Student: Which surface of the target does this binder cover?

Tutor: A patch of loops and short helical stretches, where acidic side chains surround exposed hydrophobic ones. The target is the type II secretion system protein GspG C-terminal domain-containing protein from Planctomycetia, possibly just one domain of it. The binder is a nanobody.

Student: Here is the target sequence: MLLLLAVSPGCNKYDYVLAQTNNLRAISLACQLYHSSYGTYPEELIEPELAPFLGGDFTLLVDEWGNSVNYQVTEKGFVLSSPGPDGESGTDDDIHMTHPEPDQ

And the starting nanobody: QVQLQESGGGLVQAGGSLRLSCAASGSNFSKLLMGWYRQAPGKQREFVAISNSKSSYYAGSVKGRFTISRDNAKNTVYLQMNSLEPEDTAVYYCNVYRRGGQYWGQGTQVTVSA

Predicted structure:
């Protein structure tokens, strides 16, 4: 496989965002598997029962910049977000993931 | 790099109480995901408690007896241990979760005598 993503001066910055997006997908899958097992979504990501679905511990819950991933249960599912490089929630560098994805 | 220093271990009689401290340095403490684990001789290290800025969770064997708490001004996480039993005897480790793995302190010995 060719490493096409590493050919430009901005590869490291782009790689961190892609990596964190993939981390959020993994957390989303873990929450969905938890739901399949328990009939509800986890209330918090640090619940011990979630750890097996995260690969055995909670290191995935820390974003690529060292901040805790944010999580909120919603009526239909949940929202995940990563504060990004500035460490501040609700800014332009936040990465968000909603499950189920909005109706489109 | 985060450095962790545990303290507060010692010898205590069953039914007694002990408070462990873990001072974190070299990072913004309020954003850290931190916990306590323990390892008895000949056993695997086991989860005790975990805390973030909003919530705490405990292993079933310590729930109701142990309390994790944080003092962000001192960059310190605590483990208050009440109603101690001989089965709580172990080396207690503070840890911080980071990308790339968990970072551990050196551990502090807790010994609970009958």
């Amino acid at each position: 496989m060719l490493l096409l993503l590493a050919v430009s001066p901005g590869c490291n910055k782009y790689d961190y965002v892609l990596a964190q997006t993939n981390n959020l997908r993994a957390i989303s899958l873990a929450c969905q598997l938890y739901h399949s097992s328990y009939g509800t979504y986890p209330e918090e990501l640090i619940e011990p029962e979630l750890a097996p679905f995260l690969g055995g511990d909670f290191t995935l819950l820390v974003d690529e910049w060292g901040n805790s991933v944010n999580y909120q249960v919603t009526e239909k599912g949940f929202v995940l977000s990563s504060p990004g490089p500035d460490g501040e929630s609700g800014t332009d560098d936040d990465i968000h993931m909603t499950h189920p994805e909005p109706d489109q | 790099q985060v450095q962790l220093q545990e303290s507060g271990g010692g010898l205590v009689q069953a039914g007694g109480s002990l408070r462990l401290s873990c001072a974190a340095s070299g990072s913004n403490f309020s954003k850290l995901l931190m916990g306590w684990y323990r390892q008895a001789p000949g056993k695997q290290r086991e989860f005790v408690a975990i805390s973030n800025s909003k919530s705490s969770y405990y292993a079933g064997s310590v729930k109701g007896r142990f309390t994790i708490s944080r003092d962000n001004a001192k960059n310190t996480v605590y483990l208050q241990m009440n109603s101690l039993e001989p089965e709580d005897t172990a080396v207690y480790y503070c840890n911080v979760y980071r990308r790339g793995g968990q970072y551990w302190g050196q551990g502090t010995q807790v010994t609970v005598s009958a």

What holds them together?

Tutor: Every structure and outcome here is computed, with no laboratory measurement. Numbering runs sequentially along each chain, without an antibody scheme. The binder's Leu33, Ile50 and Tyr97 cover the target's Ile46, Phe58, Thr59 and Val62, with polar contacts around them. Each variant is built on the best design so far, the working design, and compared with it.

Student: What is the predicted binding outcome of K31Q, S56D and R99L?

Tutor: Impaired binding, with no reliable pose. The binder's Arg99 in CDR3 forms a salt bridge to the target's Glu64 and hydrogen bonds to Asn23 and the Thr59 backbone, which leucine cannot make. Asp56 also adds negative charge near an acidic surface. The swaps come together, so the cause is open.

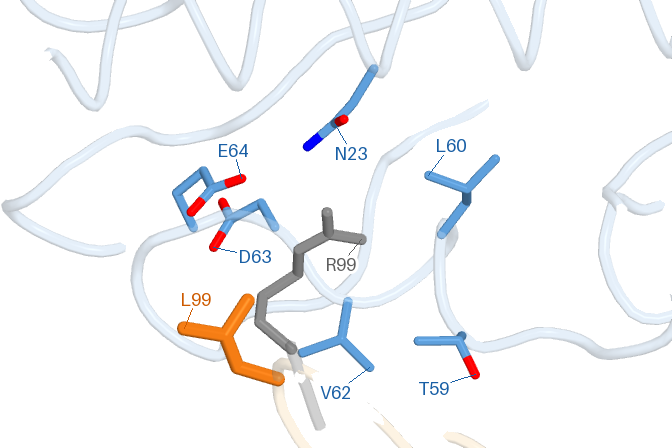
R99L near the target's Asn23, Thr59 and Glu64, with the old side chain gray, the new one orange and target residues blue. Throughout, dashed lines are the polar contacts of just the one model drawn; the text goes by what most predictions agree on, which may be fewer bonds.

Student: Summarise the expected consequence of I50T, Y58R and Y97T.

Tutor: Greatly reduced binding, and no dependable pose. The binder's Ile50 in CDR2 and Tyr97 in CDR3 both rest against the target's Phe58. Two small, polar threonines probably leave that ring poorly covered. The binder's Tyr58 has no steady contact to lose.

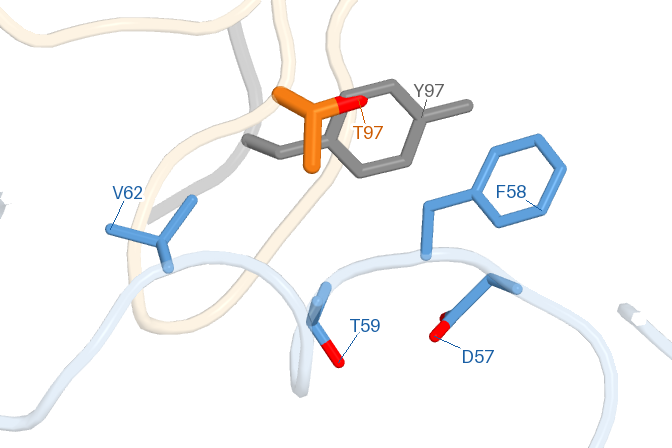
Y97T beside the target's Phe58 and Thr59.

Student: Is the K31S, I50F, Y97A variant predicted to bind worse?

Tutor: Yes, far worse, with its placement uncertain. Alanine removes the ring lying on the target's Phe58 and Thr59, while phenylalanine may crowd Ile46. The binder's Lys31 in CDR1 bonds to the target's Ser68 through its backbone, which serine could in principle preserve.

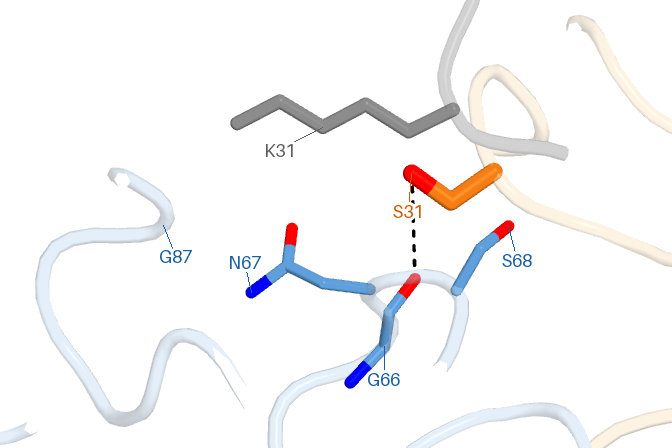
K31S near the target's Ser68 and Gly87.

Student: How does the prediction come out for K54R, Y97F and G101T?

Tutor: Severely impaired binding, without a convincing pose. Y97F removes only a hydroxyl, and the binder's Lys54 and Gly101 merely graze the target, so the contacts don't explain a loss this large.

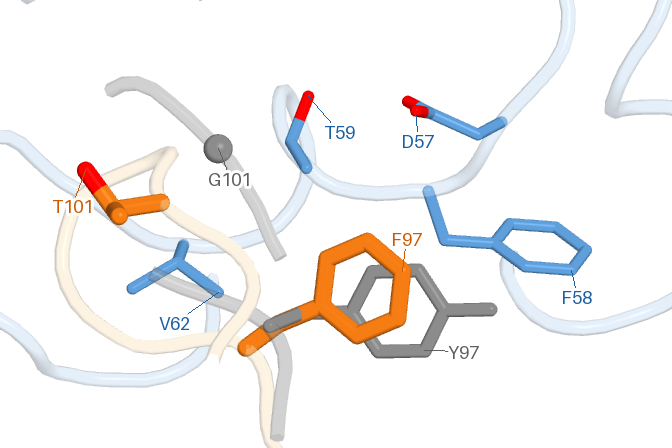
Y97F and G101T, laid onto the earlier pose, near the target's Phe58 and Thr59.

Student: What are Y57W, Y97E and R99H expected to do?

Tutor: Reduce binding sharply, leaving no settled pose. Glu97 would put a negative charge against the target's Phe58, near Asp57, and histidine is a poor substitute in the salt bridge to Glu64. Tryptophan also enlarges the binder's ring lying along the target's Ile46 to Pro48.

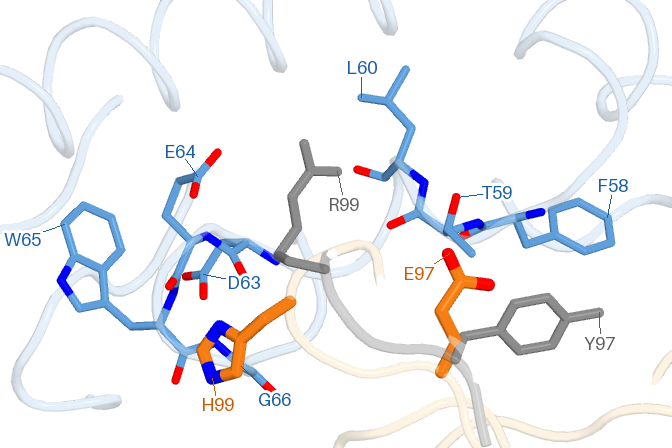
R99H and Y97E, laid onto the earlier pose, near the target's Phe58, Thr59 and Glu64.

Student: Does the model have N28T, Y57G and R99P binding worse?

Tutor: No, better, and this becomes the working design. Pro99 gives up arginine's salt bridge and hydrogen bonds and nestles against the target's Val62, Glu64 and Gly66, perhaps stiffening CDR3. Gly57 only brushes the target's Ile46, and the binder's framework Phe47 now meets the target's Phe58. The binder's Lys31 loses its bond to Ser68, and position 28 still has no steady contact. No swap is isolated, but Arg99's polar contacts appear dispensable here.

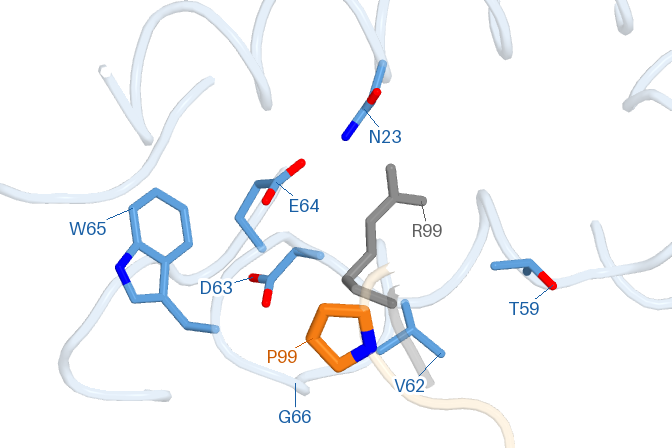
R99P by the target's Val62, Glu64 and Gly66.

Student: Characterise the computed outcome of L33I, S55L and Y97R.

Tutor: Badly impaired binding, with no trustworthy pose. The binder's Ser55 in CDR2 now hydrogen bonds to the target's Glu44, which leucine's side chain cannot do. Arginine replaces the ring on Phe58 with a flexible, charged chain, and isoleucine reshapes the contact with Val62.

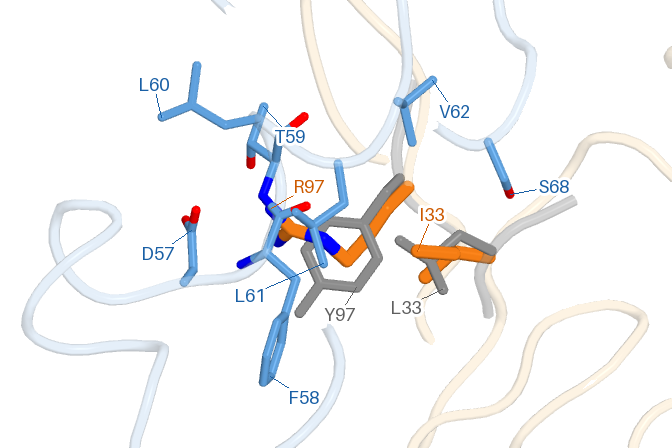
Y97R and L33I, laid onto the earlier pose, near the target's Phe58 and Val62.

Student: What consequence is predicted for L33E, S56N and Y97H?

Tutor: Much weaker binding, and the pose is unresolved. The binder's Leu33 in CDR1 sits on the target's Val62, where burying a glutamate is probably costly. Histidine offers Phe58 a smaller, more polar ring, while the binder's Ser56 has little contact to lose.

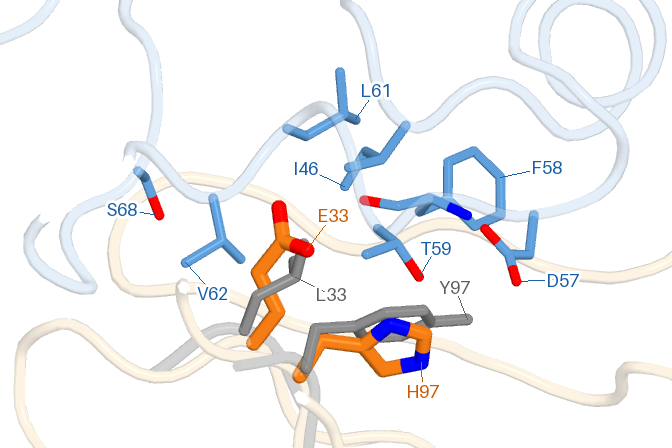
Y97H and L33E, laid onto the earlier pose, near the target's Phe58, Leu61 and Val62.

Student: Should we expect Y97W, G101Y and Q102H to bind worse?

Tutor: Yes, far worse in the prediction, which finds no firm pose. Two bulkier CDR3 residues, Trp97 and Tyr101, may crowd the target's Thr59. The binder's Gln102 hydrogen bonds to the target's Asp57, but histidine could do that too.

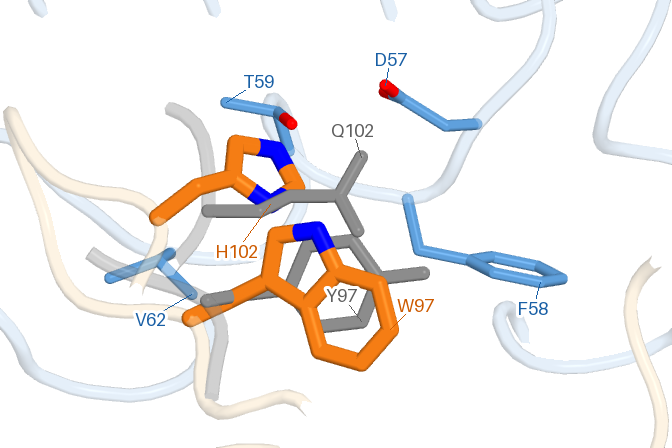
Y97W and Q102H, laid onto the earlier pose, near the target's Asp57, Phe58 and Thr59.

Student: What is the modelled outcome of T28N, L33I and G57L?

Tutor: Strongly impaired binding, with no clear placement. T28N restores a starting residue with no steady contact. That points toward isoleucine's earlier branching beside the target's Val62, or leucine replacing a flexible glycine near the target's Ile46.

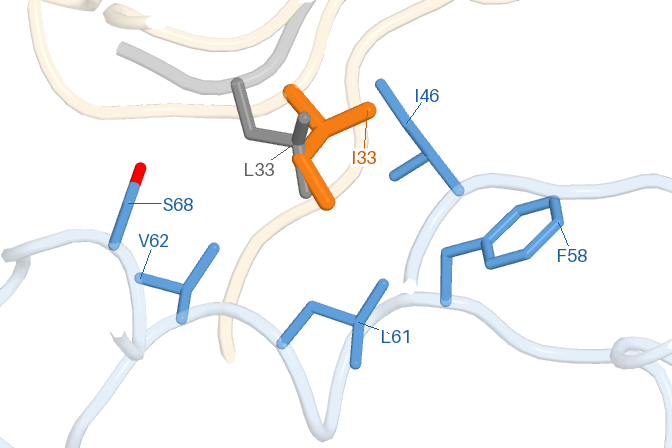
L33I near the target's Leu61 and Val62.

Student: Summarise the predicted effect of Y58F, G100N and Q102H.

Tutor: Enhanced binding, so all three enter the working design. His102 keeps the hydrogen bond to the target's Asp57 and adds packing against Thr59. The binder's Phe58 skims the target's Pro48 as tyrosine did, and Asn100 loses glycine's faint touch on Thr59. Histidine is a plausible contributor, though not isolated, and its earlier setback may reflect its companions.

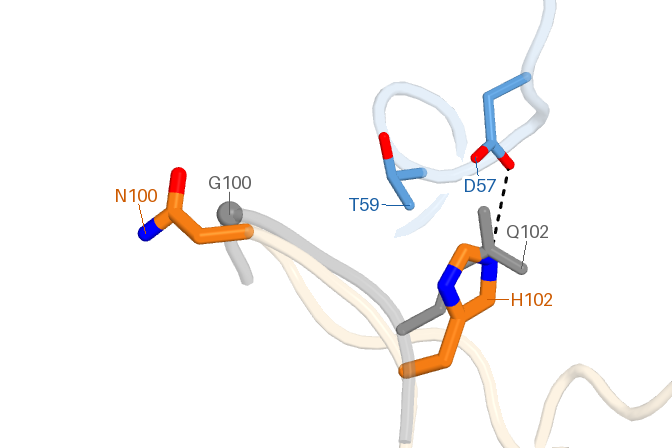
Q102H and G100N near the target's Asp57 and Thr59.

Student: Are I50W, P99K and H102S predicted to weaken binding?

Tutor: Yes, greatly, and no pose stands out. Tryptophan may be too large against the target's Ile46 and Phe58, and serine too short to reach Asp57. Lysine might pair with Glu64, but it gives up proline's compact fit on Val62.

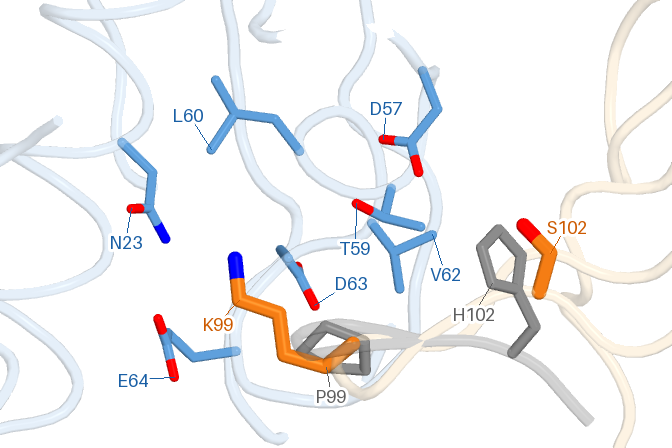
P99K and H102S near the target's Asp57, Val62 and Glu64.

Student: Characterise the expected outcome of L33A, Y97W and P99Y.

Tutor: Heavily impaired binding, without a credible pose. Alanine withdraws packing from the target's Val62, while larger rings arrive at Phe58 and Glu64. Hydrophobic bulk in one place probably cannot repair a gap in another.

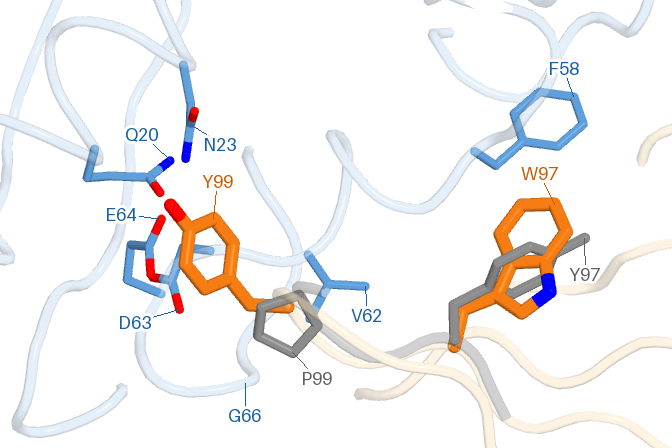
Y97W and P99Y, laid onto the earlier pose, near the target's Phe58, Val62 and Glu64.

Student: What do G57R, F58H and R98S mean for predicted binding?

Tutor: A steep reduction, with the docking uncertain. The binder's Gly57 and Phe58 lightly touch the target's Pro48, and Arg98 lightly touches Thr59 and Val62. Such slight contacts explain little, though the loops' shapes may change.

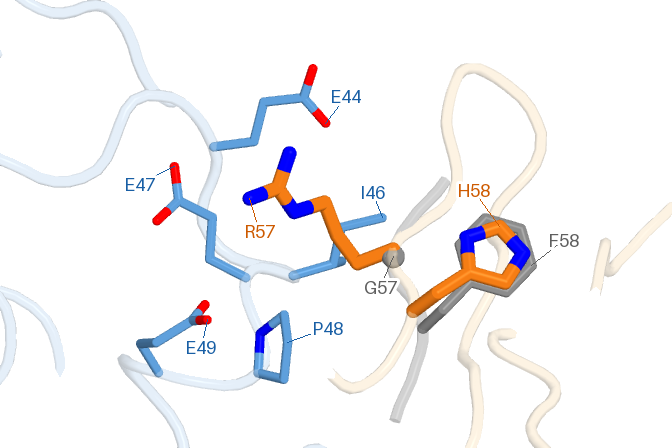
G57R and F58H near the target's Ile46, Pro48 and Glu49.

Student: Is the S51W, S56E, A59G variant modelled as binding worse?

Tutor: Yes, far worse, and the pose shifts. The binder's positions 51 and 56 graze the target's Ile46 before and after, and 59 has no steady contact either way. Bulk or negative charge in CDR2 may displace the binder, but the contacts don't settle it.

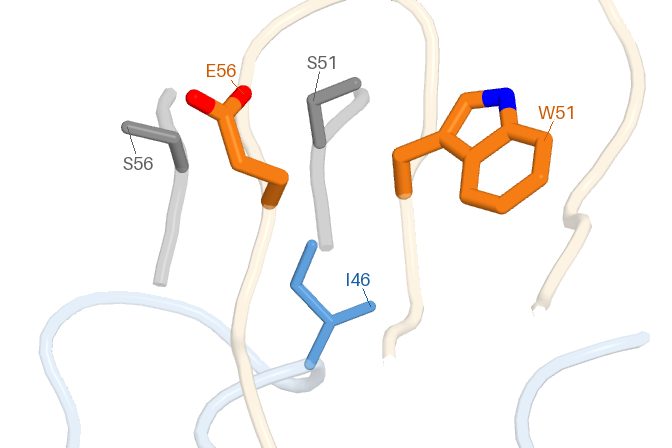
S56E and S51W near the target's Ile46.

Student: What outcome is computed for K31T, S55R and G57V?

Tutor: Deeply impaired binding, with no assured pose. Arginine complements the target's Glu44 in charge but may overshoot the short hydrogen bond from the binder's Ser55. Valine restricts the backbone near the target's Ile46, while the binder's Lys31 is by now only marginally in contact.

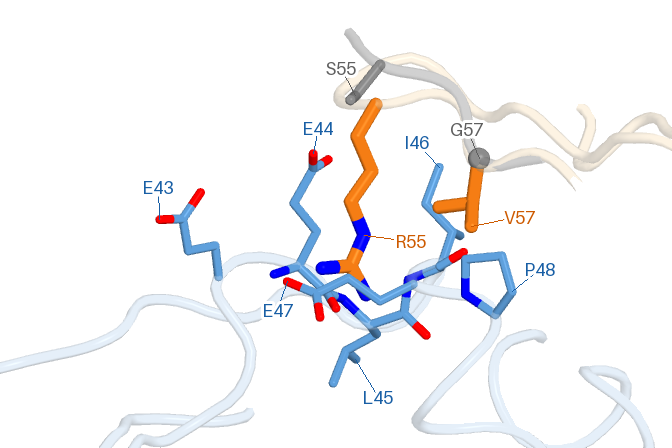
S55R and G57V, laid onto the earlier pose, near the target's Glu44, Ile46 and Pro48.

Student: Summarise the prediction for L33I, S51T and R98Y.

Tutor: Reduced binding, though a pose survives. Ile33 leans on the target's Leu61, where leucine met Val62, and the binder's Ser55 loses its bond to Glu44. Thr51 and Tyr98 keep their predecessors' faint contacts. This suggests that shape matters at 33, even between isomers.

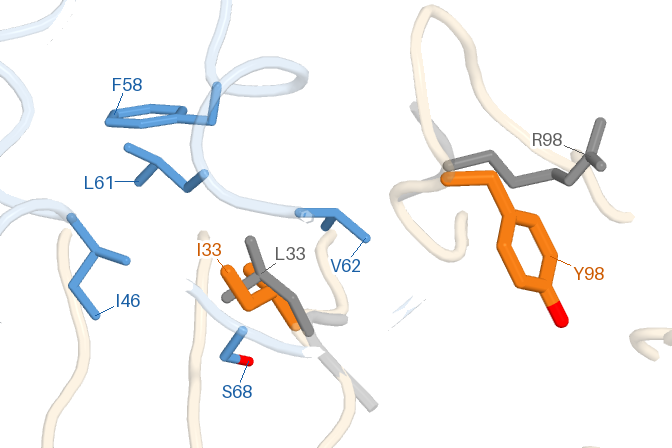
L33I and R98Y, with the target's Leu61, Val62 and Ser68.

Student: Are K31F, S51V and S56I expected to bind worse?

Tutor: Yes, much worse, with no secure placement. All three turn polar residues hydrophobic at the edge, where the binder only skims the target's Ser68, Gly87 and Ile46. They may find little to bury against, but the contacts give no clear cause.

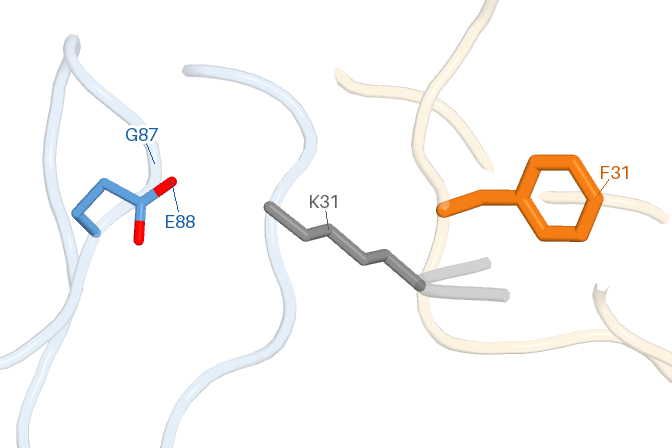
K31F, laid onto the earlier pose, near the target's Gly87 and Glu88.

Student: Characterise the predicted outcome of S56N, G57F and Y97R.

Tutor: Drastically impaired binding, without a well-defined pose. Arginine again removes the ring from the target's Phe58 and Thr59, and nearby Asp57 apparently offers too little in return. Asn56 and Phe57 also enlarge the binder's CDR2 where it just reaches Ile46.

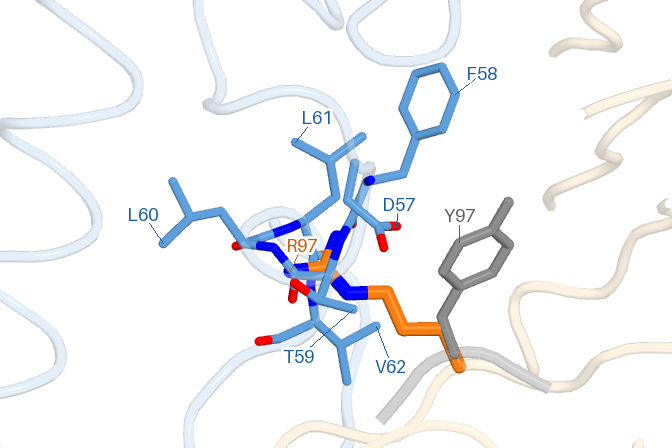
Y97R, laid onto the earlier pose, near the target's Asp57, Phe58 and Thr59.

Student: Which design comes out best overall?

Tutor: The one carrying N28T, Y57G, Y58F, R99P, G100N and Q102H. It is predicted to bind far better than the start, with a moderately confident interface. Its sequence is: QVQLQESGGGLVQAGGSLRLSCAASGSTFSKLLMGWYRQAPGKQREFVAISNSKSSGFAGSVKGRFTISRDNAKNTVYLQMNSLEPEDTAVYYCNVYRPNGHYWGQGTQVTVSA

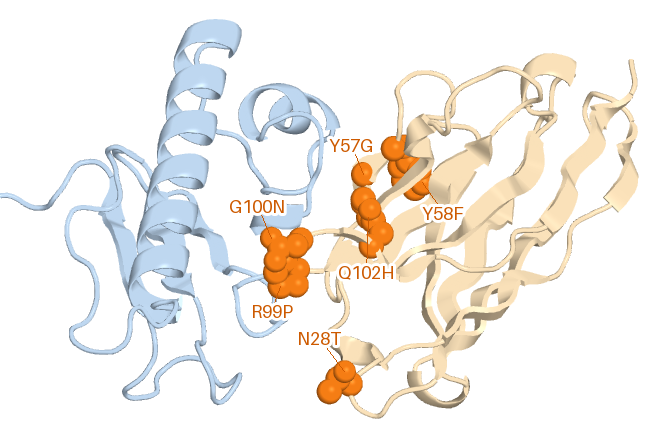
The final complex, with the target pale blue, the binder pale orange and side chains that differ from the start as orange spheres.

Student: So what does this target want from a binder?

Tutor: The predictions favor a closely fitted hydrophobic centre: the binder's Phe47, Ile50 and Tyr97 around the target's Phe58, with Leu33 and a compact Pro99 on Val62. At the rim, they favor partners for the target's acids: a short hydroxyl from Ser55 to Glu44, His102 to Asp57, and framework Lys63 in a salt bridge with Glu49.

They disfavor charge or altered shape in the centre, and added bulk at the binder's positions 51 and 55 to 57. Every variant replacing Tyr97, Leu33 or Ile50 is predicted to bind worse, even with conservative swaps. Since swaps always come in threes, these preferences remain inferences about each position.